The binder covers a stretch of β-sheet, and the edge of an adjoining loop, on an Actinomycetes protein of the polyketide cyclase / dehydrase and lipid transport family. On this surface, leucines and aromatic rings lie among glutamates and arginines, so a partner meets nonpolar and charged groups side by side.

The target sequence is: MPLVDVLQETFVAAAPGLVADALAEPAVAADLWPELAVTVTQRRGLEGQRYVVRGAWIGTAELWLEPCADGVLVHSYLRLDPAAGPVSARAARREAARRRRTMRWGLWRHKDRIEAGRAPGTAAVGTMVDRTAR

The binder is a 120-residue nanobody that starts as: QVQLVESGGGLVQAGGSLRLSCAASGFTDYISTMNWFRRAPGKEREFVAAISRTGAFTFYTDSVQGRFTISRDHAKNTVSLQMNSLRPEDTAVYYCAAREYLRSPGDYYWGQGTRVTVSA

Computed backbone of the complex, before any changes:
């Protein structure tokens, strides 16, 4: 198991083509995985895309899109190991927790944008809200 | 070596209940959704219900909404389908189906099926 291993689900109530196009924009990856160099390694169209990740942590990421009901279940993951030397178990847990939170907020922002029909990178006016409950 | 094993099928009168179970083993990655499909005699296989990996999202075909409940025991890697208020139209072979998260998303692994017969 990689030291950072984050898997999340987010449901986007929109047509699969719209979700796929919106989540393929580079701004989305930048929001989900800030401070990491993220490069698309495989584009899968309506099924999403795979990435390689560089930075202080290296590894892989994916957005995998599964059409369900009236929308798309977005499966996101991030698997990282330290780029240089070992880190403590505590440091790895902190990094995993931070990445989990950042990915959740980023996916929710883009979920809200897609469901409202806004362009990528447009922030909602007002307070950011943690929306893990559904 | 991936295996999905269904159980819990049988004969029941209309209005009755059954609980189906599916045990999953041999997966090398995270299972994304766990699903139930059914095939009635002379018909194509149709979607019945699905539950996401975390259990946070469930999906049902319209004809079973409110009568069937899908649930997942993540620790035992099992999925269940509680079927209440059964109707003769629910008569079918029920199949458990799953996908691995990092494999081809369109490729389901299928169980052998468990027969449900609802008599009038």
């Amino acid at each position: 198991m990689p030291l950072v291993d984050v898997l999340q689900e987010t449901f986007v109530a929109a047509a699969p083509g719209l979700v796929a196009d919106a989540l393929a924009e580079p701004a989305v990856a930048a929001d989900l995985w800030p401070e990491l160099a993220v490069t698309v390694t495989q584009r899968r169209g309506l099924e999403g895309q795979r990435y390689v990740v560089r930075g202080a942590w290296i590894g892989t990421a994916e957005l995998w899109l599964e059409p369900c009901a009236d929308g798309v279940l977005v499966h996101s993951y991030l698997r990282l190991d330290p780029a240089a030397g070992p880190v403590s178990a505590r440091a790895a847990r902190r990094e995993a927790a931070r990445r989990r939170r950042t990915m959740r907020w980023g996916l929710w922002r883009h979920k809200d944008r897609i469901e409202a029909g806004r362009a990528p990178g447009t922030a909602a006016v007002g307070t950011m809200v943690d929306r893990t409950a559904r | 070596q991936v295996q999905l094993v269904e159980s819990g099928g049988g004969l029941v009168q209309a209005g009755g209940s059954l609980r189906l179970s599916c045990a999953a083993s041999g997966f090398t990655d995270y299972i994304s959704t766990m699903n139930w499909f059914r095939r009635a005699p002379g018909k194509e296989r149709e979607f019945v219900a699905a539950i996401s990996r975390t259990g946070a999202f469930t999906f049902y075909t319209d004809s079973v909404q409110g009568r069937f409940t899908i649930s997942r025991d993540h620790a035992k890697n099992t999925v269940s389908l509680q079927m209440n208020s059964l109707r003769p139209e629910d008569t079918a072979v029920y199949y458990c189906a799953a996908r691995e998260y990092l494999r081809s998303p369109g490729d389901y692994y299928w169980g052998q099926g468990t027969r449900v017969t609802v008599s009038a």

Residues are numbered sequentially along each chain, not by an antibody scheme. All structures and binding outcomes here are computed rather than measured.

At the start, the binder's CDR1 loop reaches target Leu7, Trp64 and Glu66, as well as Asp5 and Arg79. CDR2 lies along the target strand from Glu9 to Phe11, and CDR3 meets target Glu47, Trp64, Glu66 and Tyr77. Each round mutates the current lead, the best design so far.

Following Y101F in round 1, the binder is predicted to bind more strongly. Tyr101 in its CDR3 rests against target Trp64 and Tyr77, and phenylalanine keeps both while adding Leu7 and His75. Without the hydroxyl, the ring probably settles more easily among these side chains. Although binder Arg53 loses a backbone hydrogen bond to target Glu9, the variant becomes the current lead.

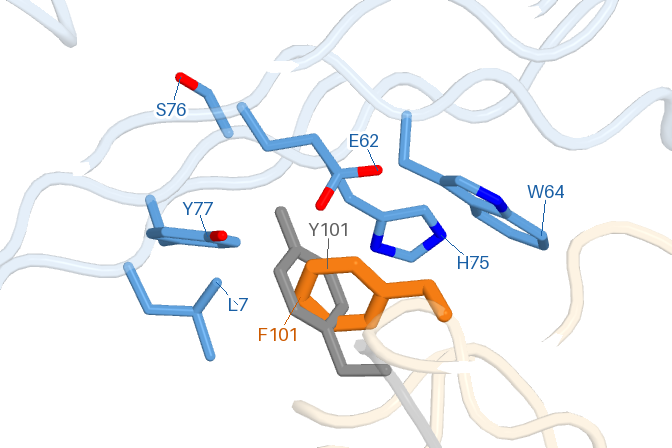
Y101F is shown near target Leu7, Trp64, His75 and Tyr77, with the old side chain gray, the new one orange and target residues blue. Each close-up shows one of several predicted models, with close polar atoms joined by dashes; the discussion ignores those that don't recur across predictions.

In round 2, the predicted outcome of F59P/F101R is a loss of binding. In CDR2, Phe59 touches target Phe11, Cys68 and Ala69, whereas proline reaches only Ala69. Binder Arg101 keeps target Trp64 and forms a salt bridge with Glu62, but gives up the ring's other contacts and comes close to the like charges of Arg50 and Arg79. The binder also shifts on the surface. Lost packing and repulsion could each contribute, and neither mutation is kept.

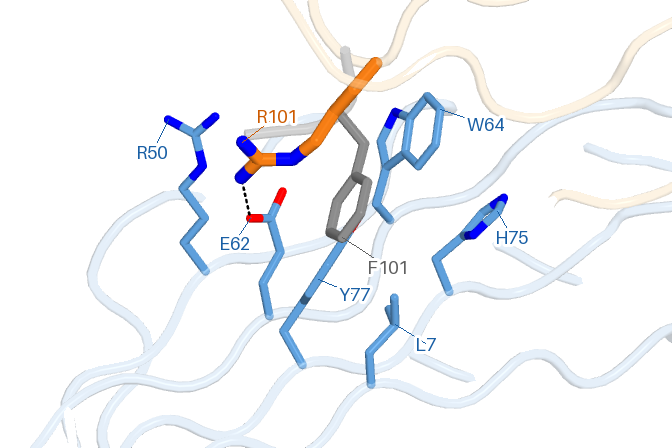
F101R is shown with target Leu7, Arg50, Glu62, Trp64, His75 and Tyr77.

For the Y30G/L102F variant of round 3, predicted binding strength grows greatly. Glycine in CDR1 gives up the contacts of Tyr30 with target Asp5, Leu7 and Arg79. In CDR3, Leu102 touches only target Tyr77, while Phe102 spreads across Glu62, Trp64 and Tyr77 and makes a backbone hydrogen bond to Arg44. The binder repositions: its Phe101 leaves target Tyr77, its Ser52 meets Leu73, and its Thr33 and Arg99 gain hydrogen bonds to Glu66 and the Pro67 backbone, respectively. The larger ring may fill the surface better, and glycine may permit the movement, but their effects cannot be separated. Both are carried forward.

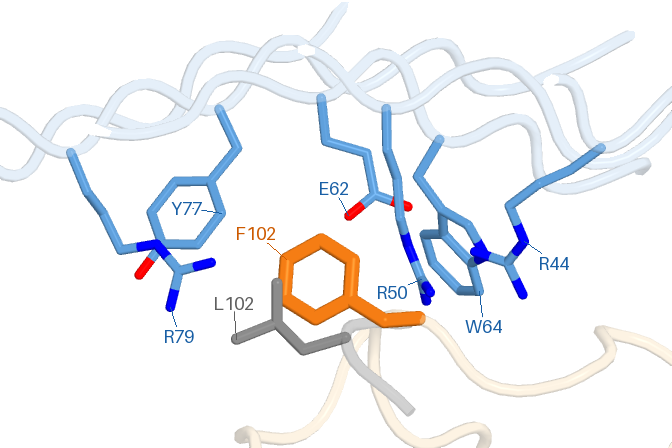
L102F is shown with target Arg44, Arg50, Glu62, Trp64, Tyr77 and Arg79.

Consider R53W in round 4. It helps predicted binding. Arg53 in CDR2 lies against target Leu7 alone, while tryptophan covers both Leu7 and Glu9, and binder residues 53 and 54 each gain a backbone hydrogen bond to Glu9. The broad indole ring plausibly steadies the loop against the target strand. Trp53 joins the current lead.

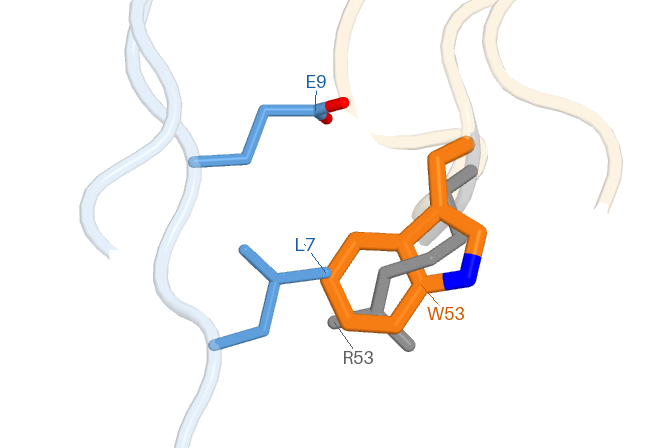
R53W is shown with target Leu7 and Glu9.

Following S52R/E100W in round 5, the binder is expected to bind far more weakly, and the pair is dropped. In the current lead, binder Ser52 hydrogen-bonds to target Glu9 and touches Leu73, while Glu100 in CDR3 only grazes target Trp64. The variant cannot be placed reliably, so its contacts are unknown. Crowding by either larger side chain is a reasonable guess.

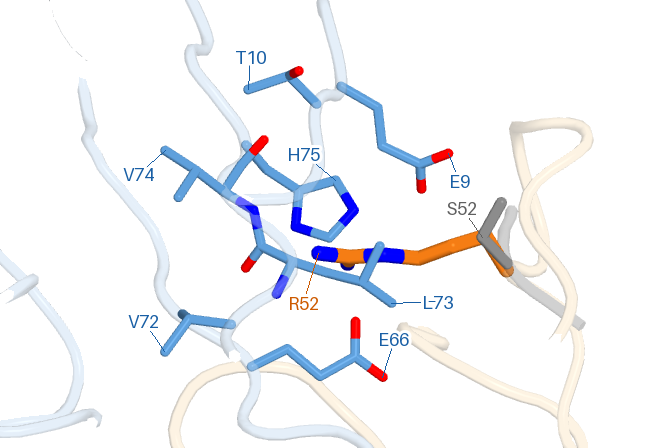
S52R, laid onto the earlier design's pose, is shown near target Glu9, Thr10, Glu66, Leu73 and His75.

The computed outcome of W53V in round 6 is a loss of binding. Valine merely brushes target Leu7, Glu9 and His75, without the packing or backbone hydrogen bond of tryptophan. Nonpolar character alone seems insufficient here without a broad surface, and binder Trp53 stays.

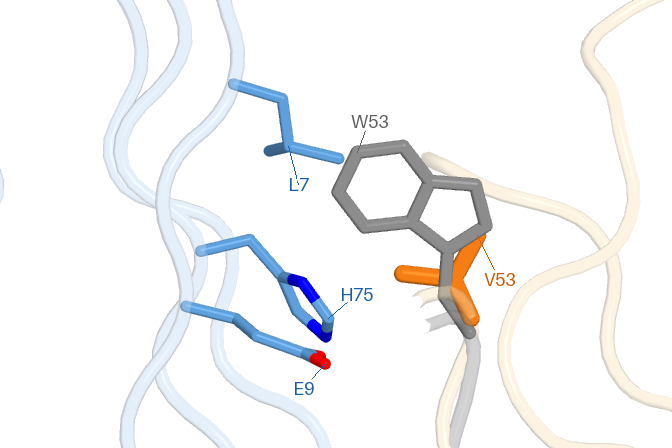
W53V is shown with target Leu7, Glu9 and His75.

For the S32Q variant of round 7, modelled binding strength shrinks sharply. Ser32 in CDR1 sits against target Trp64 and hydrogen-bonds to Glu66. With glutamine, no dependable bound structure emerges. Glutamine can also form hydrogen bonds but may be too long for this spot, and serine is retained.

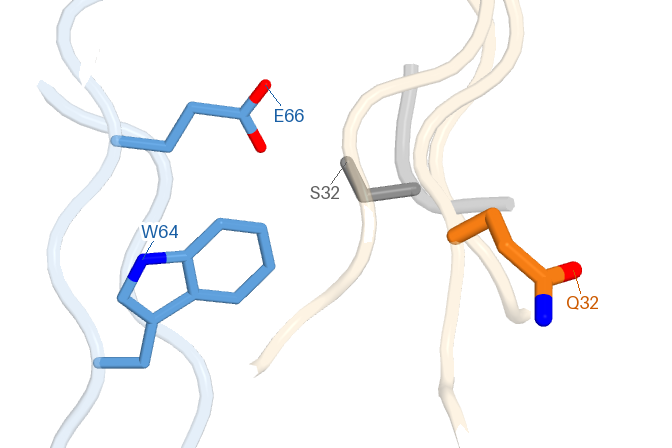
S32Q is shown with target Trp64 and Glu66.

Take F57P in round 8. It badly hurts predicted binding. Phe57 in CDR2 spans target Glu9, Thr10, Phe11 and Leu73, whereas the proline variant has no trustworthy placement. Proline removes the aromatic ring and restricts the backbone, either of which could explain the loss. The current lead stands.

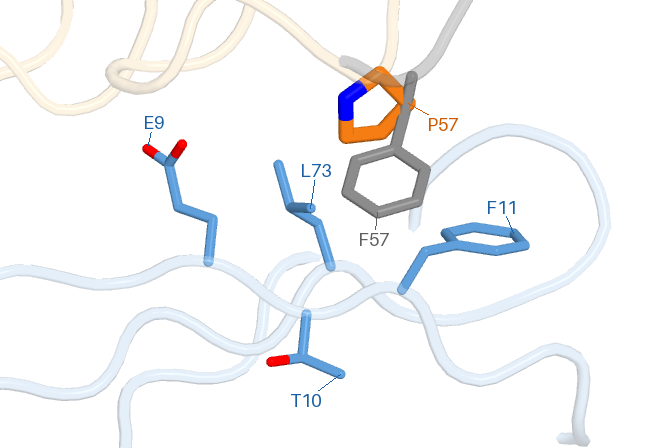
F57P is shown with target Glu9, Thr10, Phe11 and Leu73.

Following F101V in round 9, predicted binding is much weaker. Binder Phe101 bridges target Leu7, Trp64 and His75, but valine reaches only Trp64. In CDR2, Trp53 also loses its packing against target Glu9, and Thr54 its backbone hydrogen bond to that residue. The ring, which is kept, appears to help seat more than its own loop.

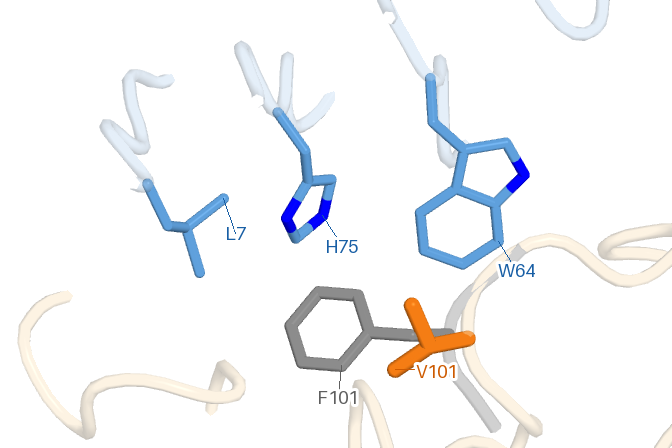
F101V is shown with target Leu7, Trp64 and His75.

In round 10, the predicted outcome of T33I/S104R for engagement of the target is a large loss. Thr33 in CDR1 holds target Glu66 through side-chain and backbone hydrogen bonds, while Ser104 in CDR3 scarcely meets target Glu47. The variant's bound position is uncertain. Isoleucine lacks the threonine hydroxyl, which offers one explanation, but the arginine may matter too. Neither is adopted.

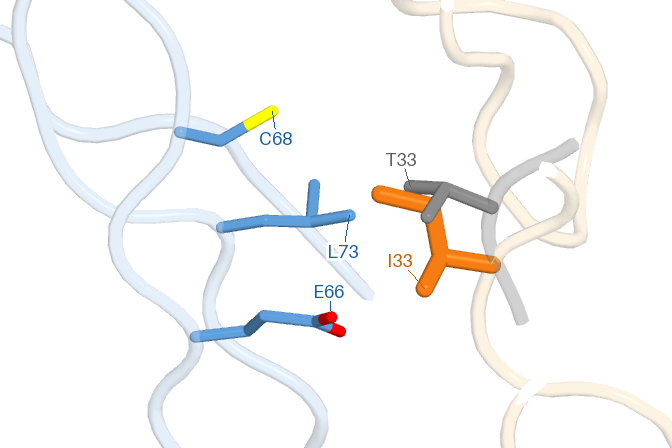
T33I is shown with target Glu66, Cys68 and Leu73.

For the S104G variant of round 11, computed binding strength falls steeply. Serine and glycine both make only glancing contact with target Glu47, and elsewhere binder Trp53 loses its packing against target Glu9. These contacts do not explain so large an effect, though glycine may loosen CDR3. Serine stays.

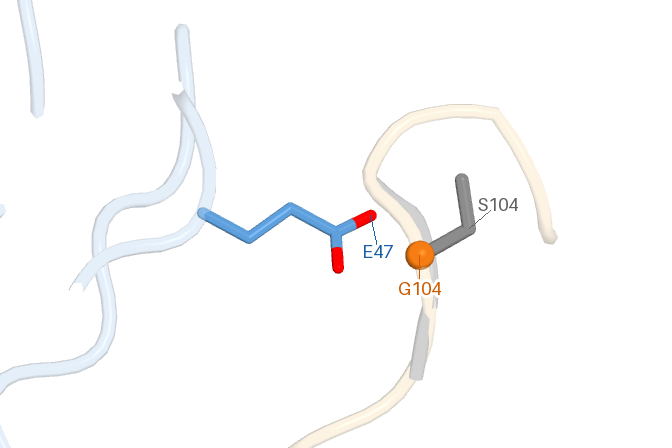
S104G is shown with target Glu47.

Consider S32N/T54I in round 12. The pair greatly harms predicted binding and is set aside, with no reliable complex to inspect. In the current lead, binder Ser32 hydrogen-bonds to target Glu66, and binder Thr54 to target Glu9. Each mutation removes a hydroxyl beside a carboxylate, so either could be responsible.

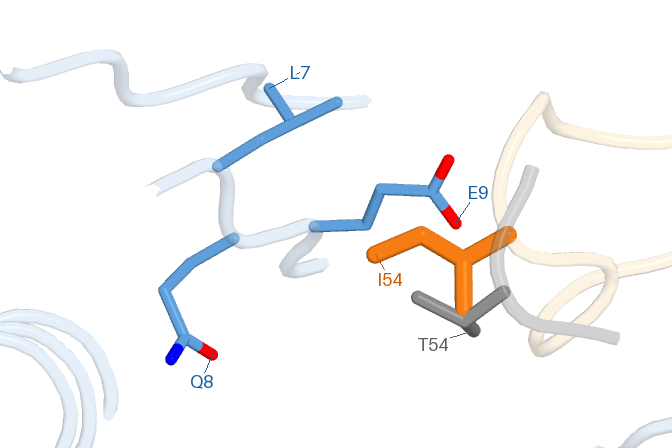
T54I is shown with target Leu7, Gln8 and Glu9.

Following F102L/P105I in round 13, the binder is predicted to bind far more weakly. Its Leu102 keeps target Trp64 and Tyr77 but loses Glu62 and the backbone hydrogen bond to Arg44. Further along CDR3, Pro105 rests on target Glu47, Glu66 and Pro67; isoleucine loses Glu66 and adds a backbone hydrogen bond to Glu47. Binder Trp53 also stops packing against target Glu9. Reduced coverage and a less rigid loop may both contribute, and the current lead is unchanged.

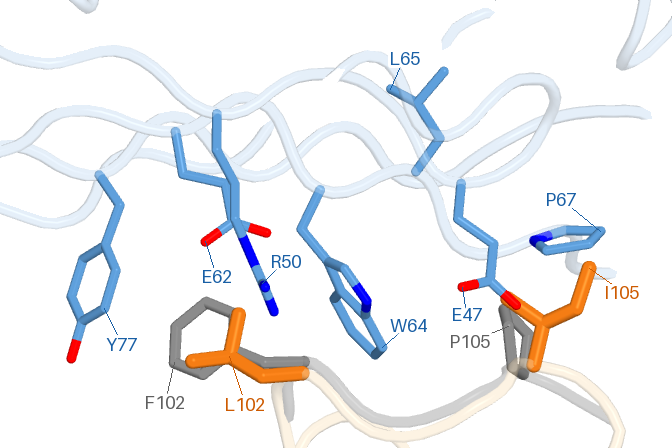
F102L/P105I is shown near target Glu47, Glu62, Trp64, Pro67 and Tyr77.

The modelled outcome of S32K in round 14 is a large loss of binding. Lysine could in principle pair with target Glu66, the hydrogen-bond partner of binder Ser32, yet the variant finds no convincing position on the target. As with glutamine, the space beside target Trp64 may be too tight for a longer side chain. Serine is kept.

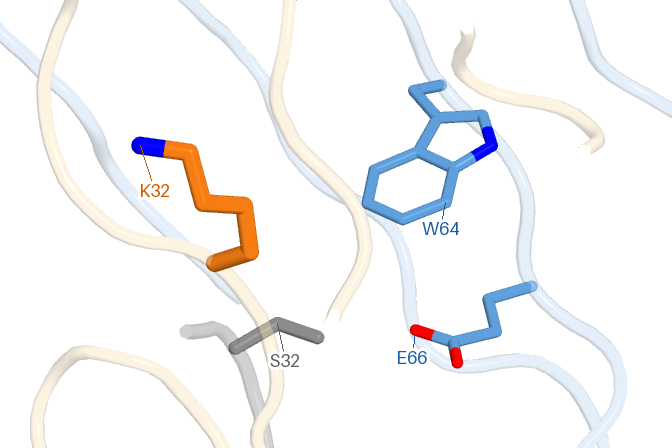
S32K is shown with target Trp64 and Glu66.

For the P105N variant of round 15, predicted binding strength drops sharply. Asparagine keeps contact with target Glu47 and Pro67 and adds hydrogen bonds to Glu47 and the Leu65 backbone. However, it leaves target Glu66, and binder Trp53 again loses packing against target Glu9. The shape that proline gives the loop is probably worth more than the added bonds, and proline remains.

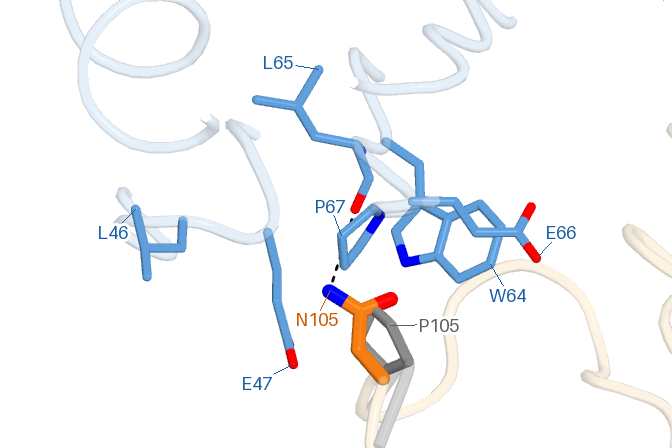
P105N is shown near target Glu47, Leu65, Glu66 and Pro67.

Take W53R/F102Y in round 16. It severely hurts predicted binding. Binder Arg53 retains target Leu7 but loses the packing and backbone hydrogen bond at Glu9. Binder Tyr102 covers the same residues as phenylalanine but lacks the backbone hydrogen bond to target Arg44, and the binder shifts. Undoing round 4 probably explains part of the loss, while the share of the added hydroxyl is unknown. Neither mutation is kept.

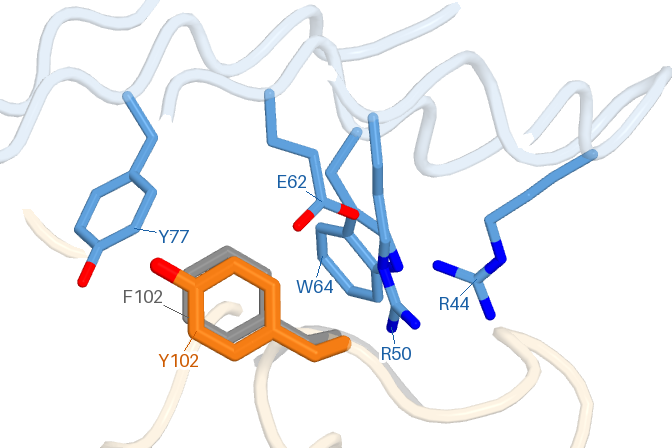
F102Y is shown with target Arg44, Arg50, Glu62, Trp64 and Tyr77.

Following R99H/S104D in round 17, the binder is expected to bind far more weakly, and its placement is unreliable. In the current lead, Arg99 in CDR3 forms a salt bridge with target Glu66 and a hydrogen bond to the Pro67 backbone. Histidine, shorter and mostly neutral, is unlikely to replace these, and aspartate at binder position 104 may repel target Glu47. Both are discarded.

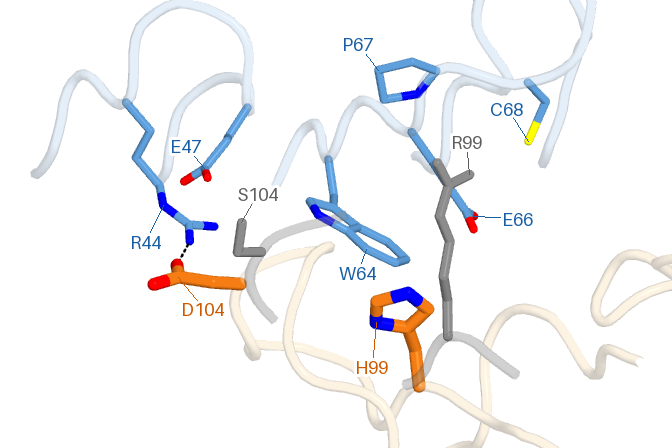
R99H/S104D is shown near target Glu47, Trp64, Glu66 and Pro67.

The best design overall is therefore the lead from round 4, Y30G/R53W/Y101F/L102F, which has a confidently modelled interface and is predicted to bind far more strongly than the start.

Its sequence is: QVQLVESGGGLVQAGGSLRLSCAASGFTDGISTMNWFRRAPGKEREFVAAISWTGAFTFYTDSVQGRFTISRDHAKNTVSLQMNSLRPEDTAVYYCAAREFFRSPGDYYWGQGTRVTVSA

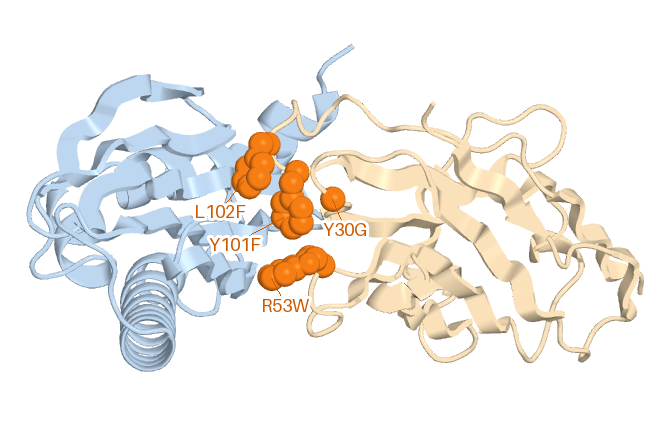
The final complex is shown with the target pale blue, the binder pale orange and the side chains that differ from the start as orange spheres.

Against this target, the predictions favor broad aromatic side chains laid across the sheet. In CDR3, Phe101 and Phe102 share target Trp64 and between them reach Leu7, Glu62, His75 and Tyr77. In CDR2, Trp53 covers target Leu7 and Glu9, while Phe57 and Phe59 cover target Phe11 and Leu73. Small hydroxyl side chains suit the glutamates: binder Ser32 and Thr33 meet target Glu66, which also pairs with binder Arg99, and binder Ser52 and Thr54 meet target Glu9. Binder Ser104 and Pro105 are favored as well, perhaps for the shape they give CDR3.

The single mutations that the predictions disfavor are valine in place of the rings at binder positions 53 and 101, long side chains at 32, proline at 57, glycine at 104 and asparagine at 105. Paired mutations suggest, less firmly, avoiding bulk at binder position 52, loss of the hydroxyls that meet the glutamates, and charges placed beside like charges on the target.